Side-chain edits in a minibinder for a phage head-tail adapter protein

Our target was a phage head-tail adapter protein, with this sequence: MRYKLFYLETEVPTGQKDQLGNDIMKKVLSATAYAGRFTEWTAEDVNLYGRDLTSSTRKMLCNRITPKQAKDAVRVKIDGKYYQIKSVKDLGRWRLLILNGYRL

We began with a three-helix minibinder of 87 residues: HSFMSKKEEEEQRNRNDRILLNFAKEALKDMLEELKELSEKDRKRIRKVIKRIKIILKEGPKGYDEEIEKILDFLEKFMDIFAKHLQ

Predicted starting complex, target first:
């Protein structure tokens, strides 16, 4: 099924700083799941973005991820497995997650 | 993964169904606002399905598994067009 539930893993500050004054970060998995729909790369997409990106990734459309969550997002957890978020495309009220290594 | 009781599995299924239904509702509402090429027949059907989703969410999704699947099947008719529109 093209519809999947996922948990969102984000980086958040621990409250501690390193020796350079930078926040020490930790990864936190969301308490709630979000819905997404996998969307196919089109032939036009392959021409525009190249074979390397489009053959190694999958697009997932979602609508309840905020811009802040998208900025901090590192992975999604789908069916107990983690997948890296390569990028997030901002589509207004919608987000398009580009995921490494997911296979339908 | 810890062993889940039958009650815990049912509660998780209920939460999952609510998440999917909200996704579908928001998608259909945005389609009505953003897809100019929708026929009036399709707009009427979309509004009807949105009303059904709201009823199921209000009553609780338990016992609605077949209708939820039909709602997702209905959503599929428009999702490729909508995804292209968004991009």
């Amino acid at each position: 099924m093209r519809y999947k539930l996922f948990y969102l893993e984000t980086e958040v500050p621990t409250g501690q700083k390193d020796q350079l004054g930078n926040d020490i970060m930790k990864k936190v998995l969301s308490a709630t799941a979000y819905a997404g729909r996998f969307t196919e790369w089109t032939a036009e997409d392959v021409n525009l973005y190249g074979r390397d990106l489009t053959s190694s990734t999958r697009k997932m459309l979602c609508n309840r991820i905020t811009p802040k969550q998208a900025k901090d997002a590192v992975r999604v957890k789908i069916d107990g497995k983690y997948y890296q978020i390569k990028s997030v495309k901002d589509l207004g009220r919608w987000r398009l997650l580009i995921l490494n290594g997911y296979r339908l | 993964h810890s062993f889940m009781s039958k009650k815990e599995e049912e509660e998780q299924r209920n939460r999952n169904d609510r998440i999917l239904l909200n996704f579908a509702k928001e998608a259909l509402k945005d389609m009505l606002e953003e897809l100019k090429e929708l026929s009036e027949k399709d707009r009427k059907r979309i509004r009807k399905v949105i009303k059904r989703i709201k009823i199921i969410l209000k009553e609780g999704p338990k016992g609605y598994d077949e209708e939820i699947e039909k709602i997702l099947d209905f959503l599929e008719k428009f999702m490729d067009i909508f995804a292209k529109h968004l991009q």

The site lay across the target's strands and neighbouring loops. It offered nonpolar and aromatic surface at Tyr3, Leu5, Leu61 and Trp94, interspersed with positive charge at Arg2, Arg37, Lys59 and Arg93. The binder faced it with helices 1 and 3. All the structures and effects on binding here were computed, so take them as presumably reasonable guesses rather than measurements. Each candidate was built from the best design so far and compared with it.

The first candidate carried D80Y, in helix 3, and computed binding went down sharply. The binder's Asp80 had formed salt bridges with the target's Arg2 and Arg37. With tyrosine there, the binder could not be placed reliably. The edit both removed a charge and added a bulky ring, and this comparison could not tell us which mattered.

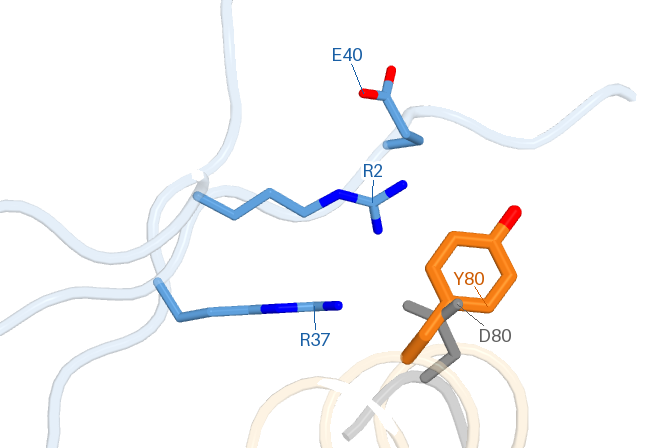
D80Y laid onto the earlier design's pose, with the old side chain gray, the new one orange, and the target's Arg2, Arg37 and Glu40 blue. In every panel, a dashed line is a polar contact in that particular model; some don't hold up in repeat predictions, and the text doesn't count them.

F82E, also in helix 3, was predicted to impair binding greatly. The binder's Phe82 had rested against the target's Trp94, and the glutamate version had no dependable bound arrangement. A carboxylate, which prefers water, was probably a poor substitute for an aromatic ring beside that tryptophan.

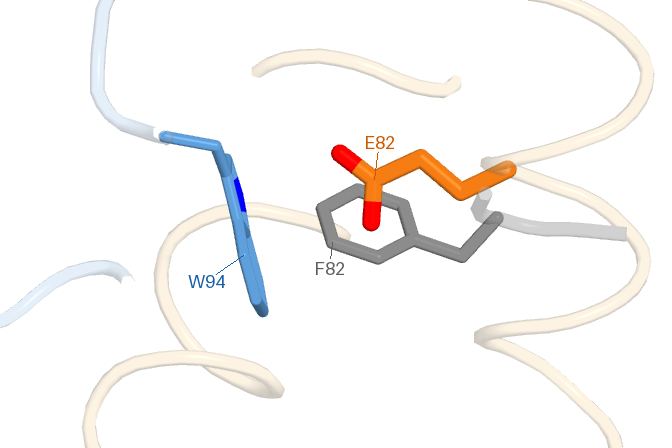
F82E beside the target's Trp94.

Next came Q12Y in helix 1 with M79W in helix 3, and computed binding went down. The binder's Gln12 had grazed the target's Tyr7, while tyrosine made no lasting contact. Tryptophan at 79 kept methionine's contact with the target's Arg37, reached Leu61 and Trp94, and hydrogen-bonded to Thr39. However, the binder's Phe23 lost touch with that arginine, and its Asp80 lost both salt bridges. The large ring may have unsettled its neighbours, though either edit could have contributed.

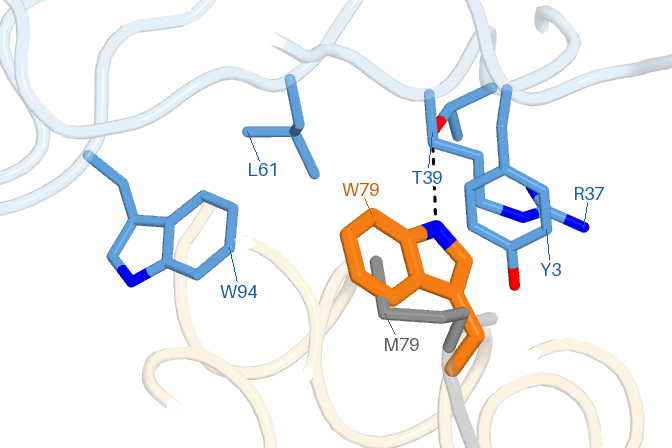
M79W among the target's Tyr3, Arg37, Thr39, Leu61 and Trp94.

Pairing S5K with A27Q was predicted to impair binding severely, and no convincing complex emerged. The binder's Ser5, in a loop, had had no regular partner, whereas Ala27 in helix 1 had sat against the target's Trp94. Glutamine plausibly needed more room than the tryptophan allowed, but that edit was not tested alone.

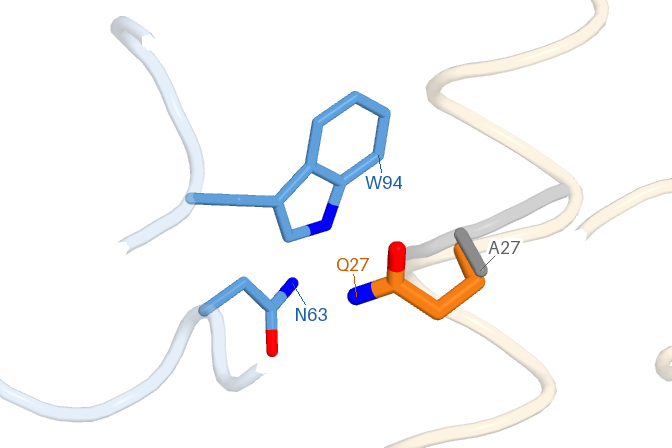
A27Q near the target's Asn63 and Trp94.

With D30P, computed binding fell steeply. Asp30, in the binder's helix 1, had made a salt bridge to the target's Arg93 and a hydrogen bond to Trp94. Proline could supply neither and may also have bent the helix. The binder's position on the target became uncertain.

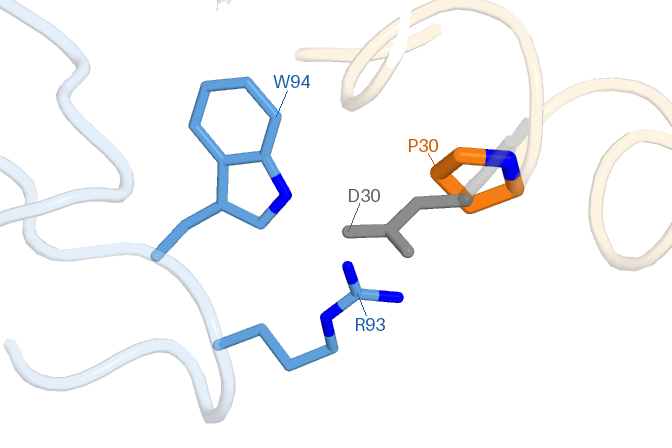
D30P beside the target's Arg93 and Trp94.

The candidate combining M79Y and D80P was predicted to improve binding. Tyrosine at 79 lay against the target's Arg37, as methionine had, and also reached Leu61. Proline at 80 gave up both salt bridges without finding a stable partner, and the binder's Leu86 lost contact with the target's Leu91. Those salt bridges were apparently dispensable here, so the trouble with D80Y may have been the ring. Neither edit could claim the gain from this comparison, and both were carried forward.

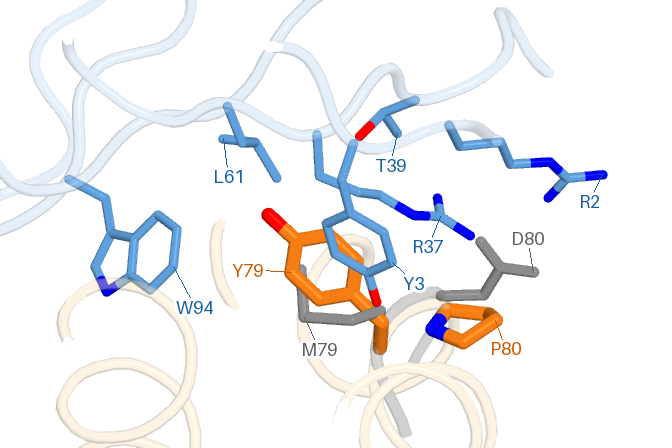
M79Y and D80P with the target's Arg2, Tyr3, Arg37, Thr39, Leu61 and Trp94.

On that background, N16T with L72R sent computed binding far down. Threonine in helix 1 kept asparagine's contact with the target's Leu5. In helix 3, Leu72 had leaned on the target's Tyr3, while arginine only brushed Met1. The binder's Gln87 gained a contact with the target's Leu96. Losing nonpolar cover over Tyr3 seemed the likelier cause, although the edits were not separated.

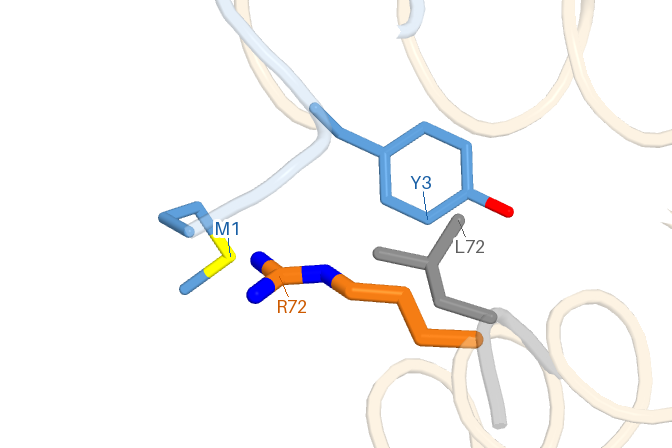
L72R near the target's Met1 and Tyr3.

E69D, in helix 3, was predicted to impair binding greatly. The binder's Glu69 had made no persistent contact with the target, yet shortening it by one carbon left no reliable bound structure. The contacts did not explain this result.

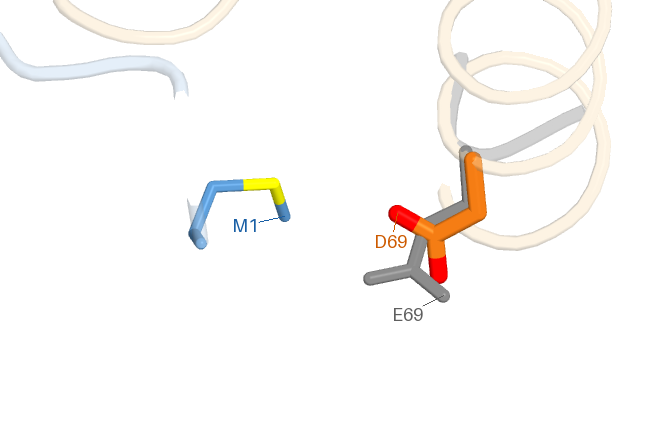
E69D with the target's Met1.

Computed binding went down with N22Y, in helix 1. The binder's Asn22 had only skimmed the target's Arg64, and tyrosine found no consistent partner. The larger side chain added no packing, but so faint a lost contact explained little.

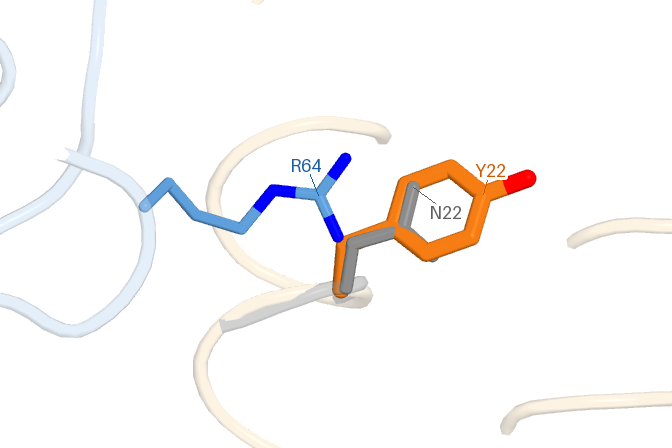
N22Y near the target's Arg64.

I19L, in helix 1, brought a large drop in computed binding. The binder's Ile19 had nestled against the target's Leu5, Ala33, Tyr34 and Ala35, whereas leucine reached only Leu5 and Ala33. The two side chains have the same size but branch at different carbons, which suggested that this patch was sensitive to shape.

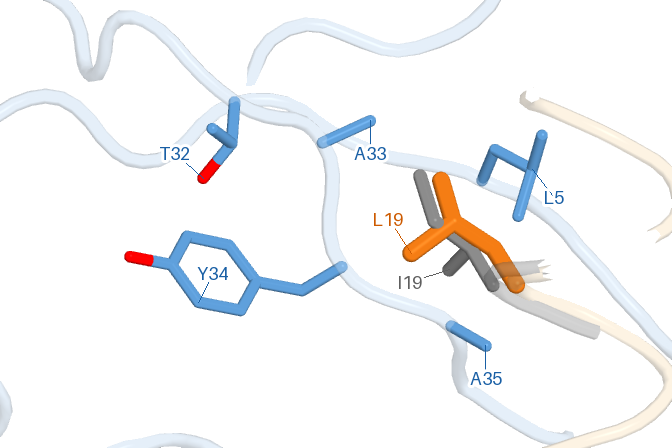
I19L against the target's Leu5, Thr32, Ala33, Tyr34 and Ala35.

Together, Y79E and L86F were predicted to impair binding severely. The binder's Tyr79 had touched the target's Arg37 and Leu61, and its Leu86 had touched the target's Leu61 and Trp94. Afterwards, no trustworthy placement remained. Glutamate might seem a natural partner for arginine, but it removed packing surface, while phenylalanine may have crowded the end of helix 3. Either could have been responsible.

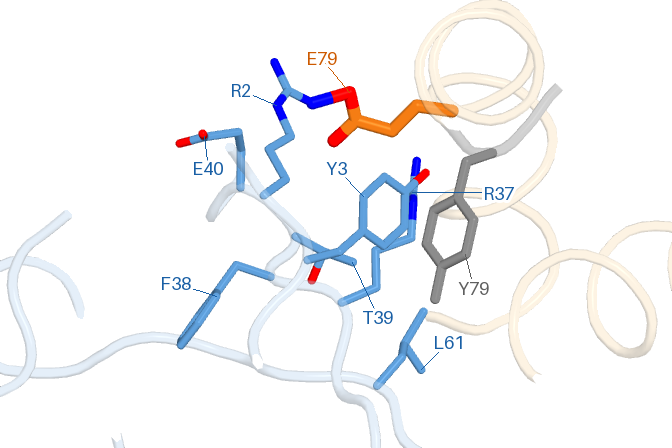
Y79E among target residues including Arg2, Tyr3, Arg37 and Leu61.

With E76L, in helix 3, computed binding dropped sharply. The binder's Glu76 had lain against the target's Tyr3, hydrogen-bonded to it, and formed a salt bridge with Arg37. The leucine candidate had no well-defined position on the target, probably because a hydrocarbon could not replace the carboxylate's polar interactions.

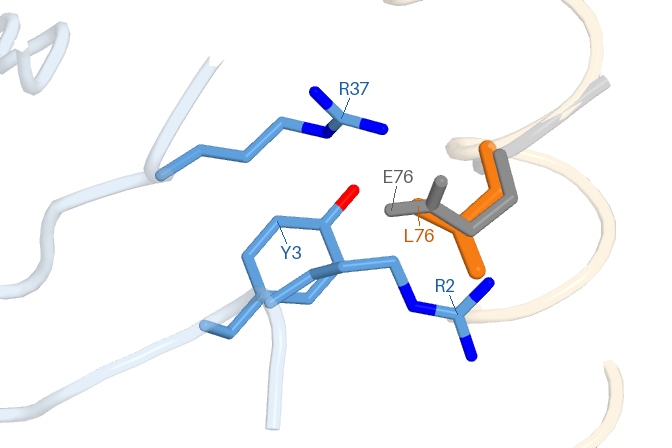
E76L beside the target's Arg2, Tyr3 and Arg37.

With R45E, in helix 2, computed binding went up. Neither arginine nor glutamate held a contact with the target, so the interface offered no direct explanation. A more negative binder may have suited this arginine-rich site, or the edit may have helped the binder's own fold. It joined M79Y and D80P in the best design so far.

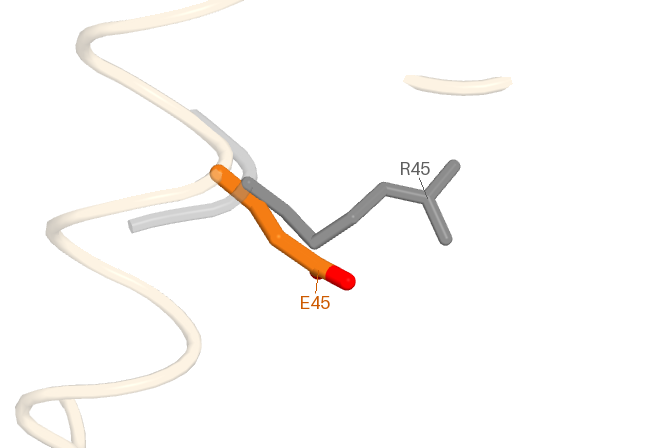
R45E, with no target residue close enough to be drawn.

I19V was predicted to impair binding greatly. Valine still touched the target's Leu5, Ala33, Tyr34 and Ala35, just as isoleucine had, so the partners alone did not account for it. Being one carbon smaller, it presumably filled the space less snugly. Taken with I19L, this suggested that both volume and branching mattered.

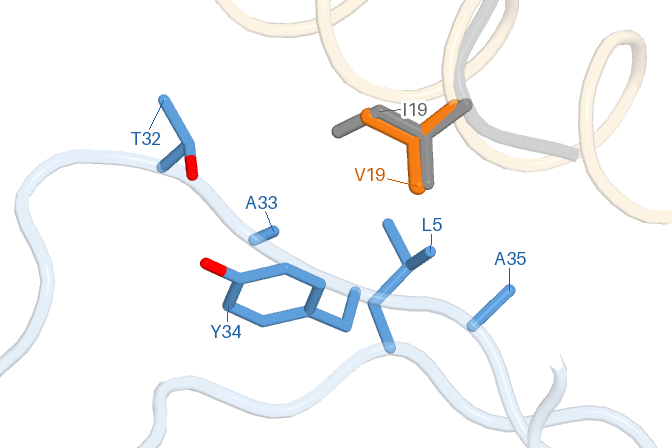
I19V against the target's Leu5, Thr32, Ala33, Tyr34 and Ala35.

L86W, at the end of helix 3, sent computed binding far down. Leucine had spanned the target's Leu61 and Trp94, but tryptophan kept only Trp94. Next door, the binder's Gln87 lost its hydrogen bond to the target's Lys59. The double ring was probably too bulky to let this end of the binder settle.

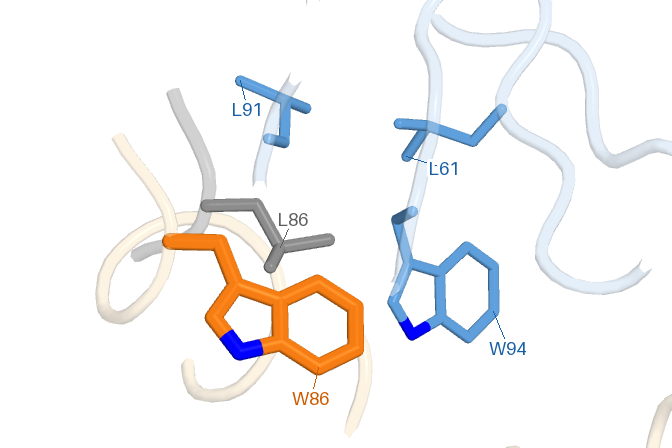
L86W near the target's Leu61, Leu91 and Trp94.

The candidate with I19F and Y79D was predicted to impair binding severely and gave no credible complex. Phenylalanine replaced the isoleucine that had fitted the patch around the target's Leu5 and Ala35, and aspartate replaced the ring lying on the target's Arg37 and Leu61. Both edits echoed earlier losses, with a different shape at 19 and an acid at 79, but their effects could not be told apart.

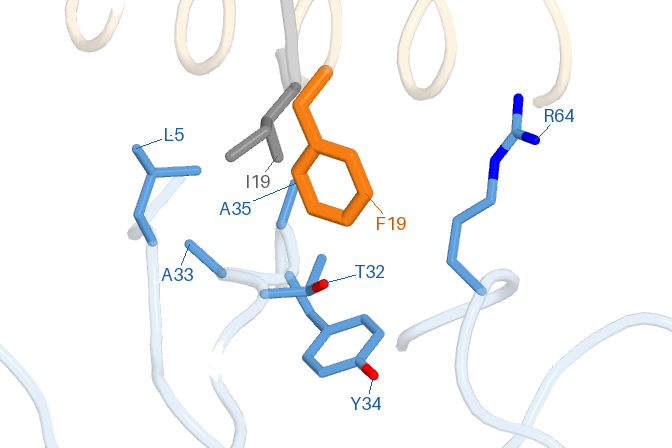
I19F among target residues including Leu5, Ala33, Tyr34, Ala35 and Arg64.

L75D with A83I, both in helix 3, lowered computed binding. Aspartate kept leucine's contact with the target's Tyr3 and added a hydrogen bond, while isoleucine pressed against the target's Thr39 and Leu61, which alanine had scarcely reached. The binder's Phe23 gained the target's Leu61 and Cys62, and the binder's Glu26 hydrogen-bonded to the target's Asn63. In exchange, the binder's Glu76 lost its packing and hydrogen bond with Tyr3, and its Tyr79 lost the target's Leu61. The new contacts seemingly did not repay those displaced, though neither edit could be singled out.

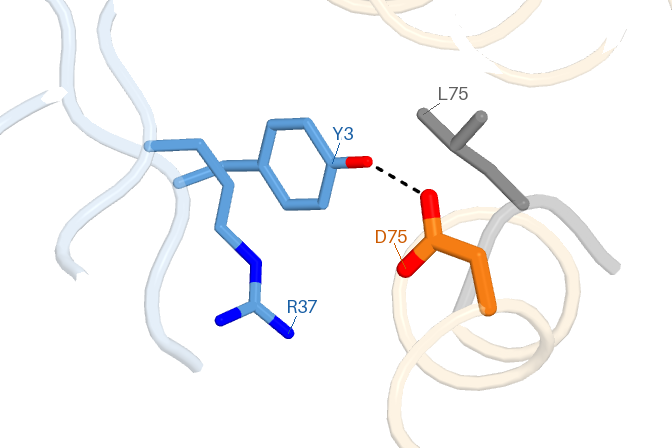
L75D beside the target's Tyr3 and Arg37.

Y79M, which restored the starting residue, was predicted to improve binding and was kept. Methionine stayed against the target's Arg37 and traded Leu61 for Tyr3. The binder's Glu76 gained a salt bridge to the target's Arg2, and its Gln87 came to rest on the target's Leu96. A flexible, slender side chain may have let helix 3 sit more comfortably than a ring did. This also hinted that D80P had driven the earlier paired gain, although it was never tried alone.

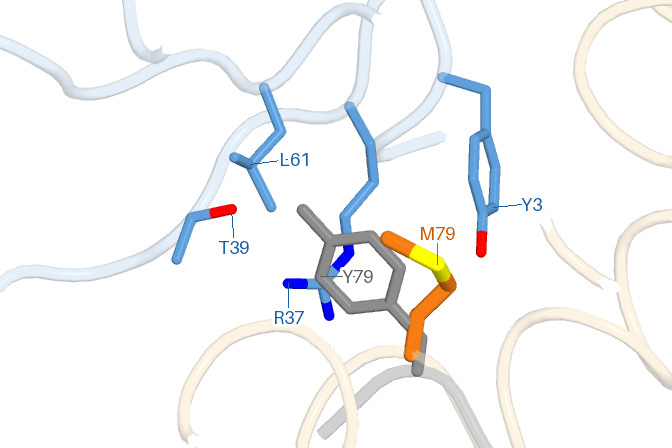
Y79M among the target's Tyr3, Arg37, Thr39 and Leu61.

With Q12V, in helix 1, computed binding was essentially unchanged. The binder's Gln12 had by then been hydrogen-bonding to the target's Tyr7, and valine made no lasting contact. That bond apparently contributed little, perhaps because water could satisfy the same groups. The best design so far kept its glutamine.

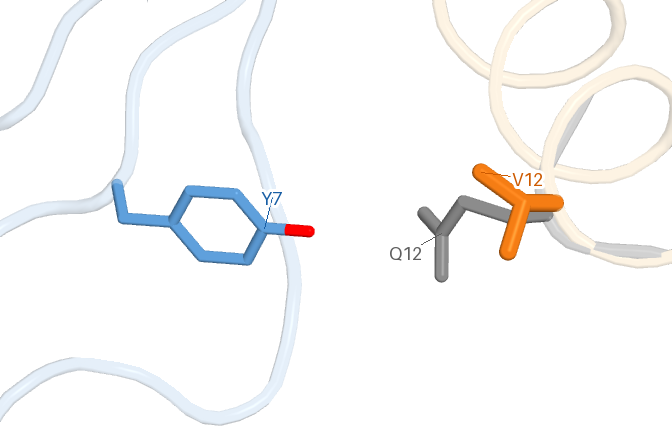
Q12V near the target's Tyr7.

The best design overall differed from the start by R45E and D80P, and its predicted binding was far better. Here is its sequence: HSFMSKKEEEEQRNRNDRILLNFAKEALKDMLEELKELSEKDRKEIRKVIKRIKIILKEGPKGYDEEIEKILDFLEKFMPIFAKHLQ

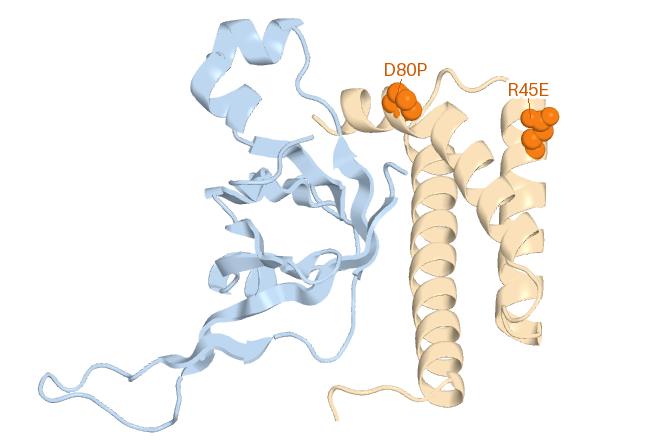
The whole final complex, with the target pale blue, the binder pale orange, and the side chains changed by R45E and D80P as orange spheres.

So what did this target want from a binder? Along helix 1, the predictions favored isoleucine at 19 over leucine or valine for the patch formed by the target's Leu5 and Ala33 through Ala35. The binder's Asn16 and Leu20 also covered that leucine, and its Phe23, never edited, lay across the middle of the site. Around the target's Trp94, the favored arrangement had a small Ala27, an aromatic Phe82 and a medium-sized Leu86 on the binder, with Asp30 linking that tryptophan and the target's Arg93.

Along helix 3, the predictions favored glutamate at 76 to engage the target's Arg2, Tyr3 and Arg37, surrounded by nonpolar leucines at 72 and 75 and a flexible methionine at 79. They also favored designs with proline at 80 and glutamate at 45, though neither held a target contact. They argued against charge at 82, proline at 30, bulky rings at 80 or 86, and shortening the binder's Glu69. Paired edits cast more tentative doubt on charges at 72, 75 and 79 and on a larger residue at 27. Overall, the predictions favored preserving the close fit of these central side chains over simply adding contacts.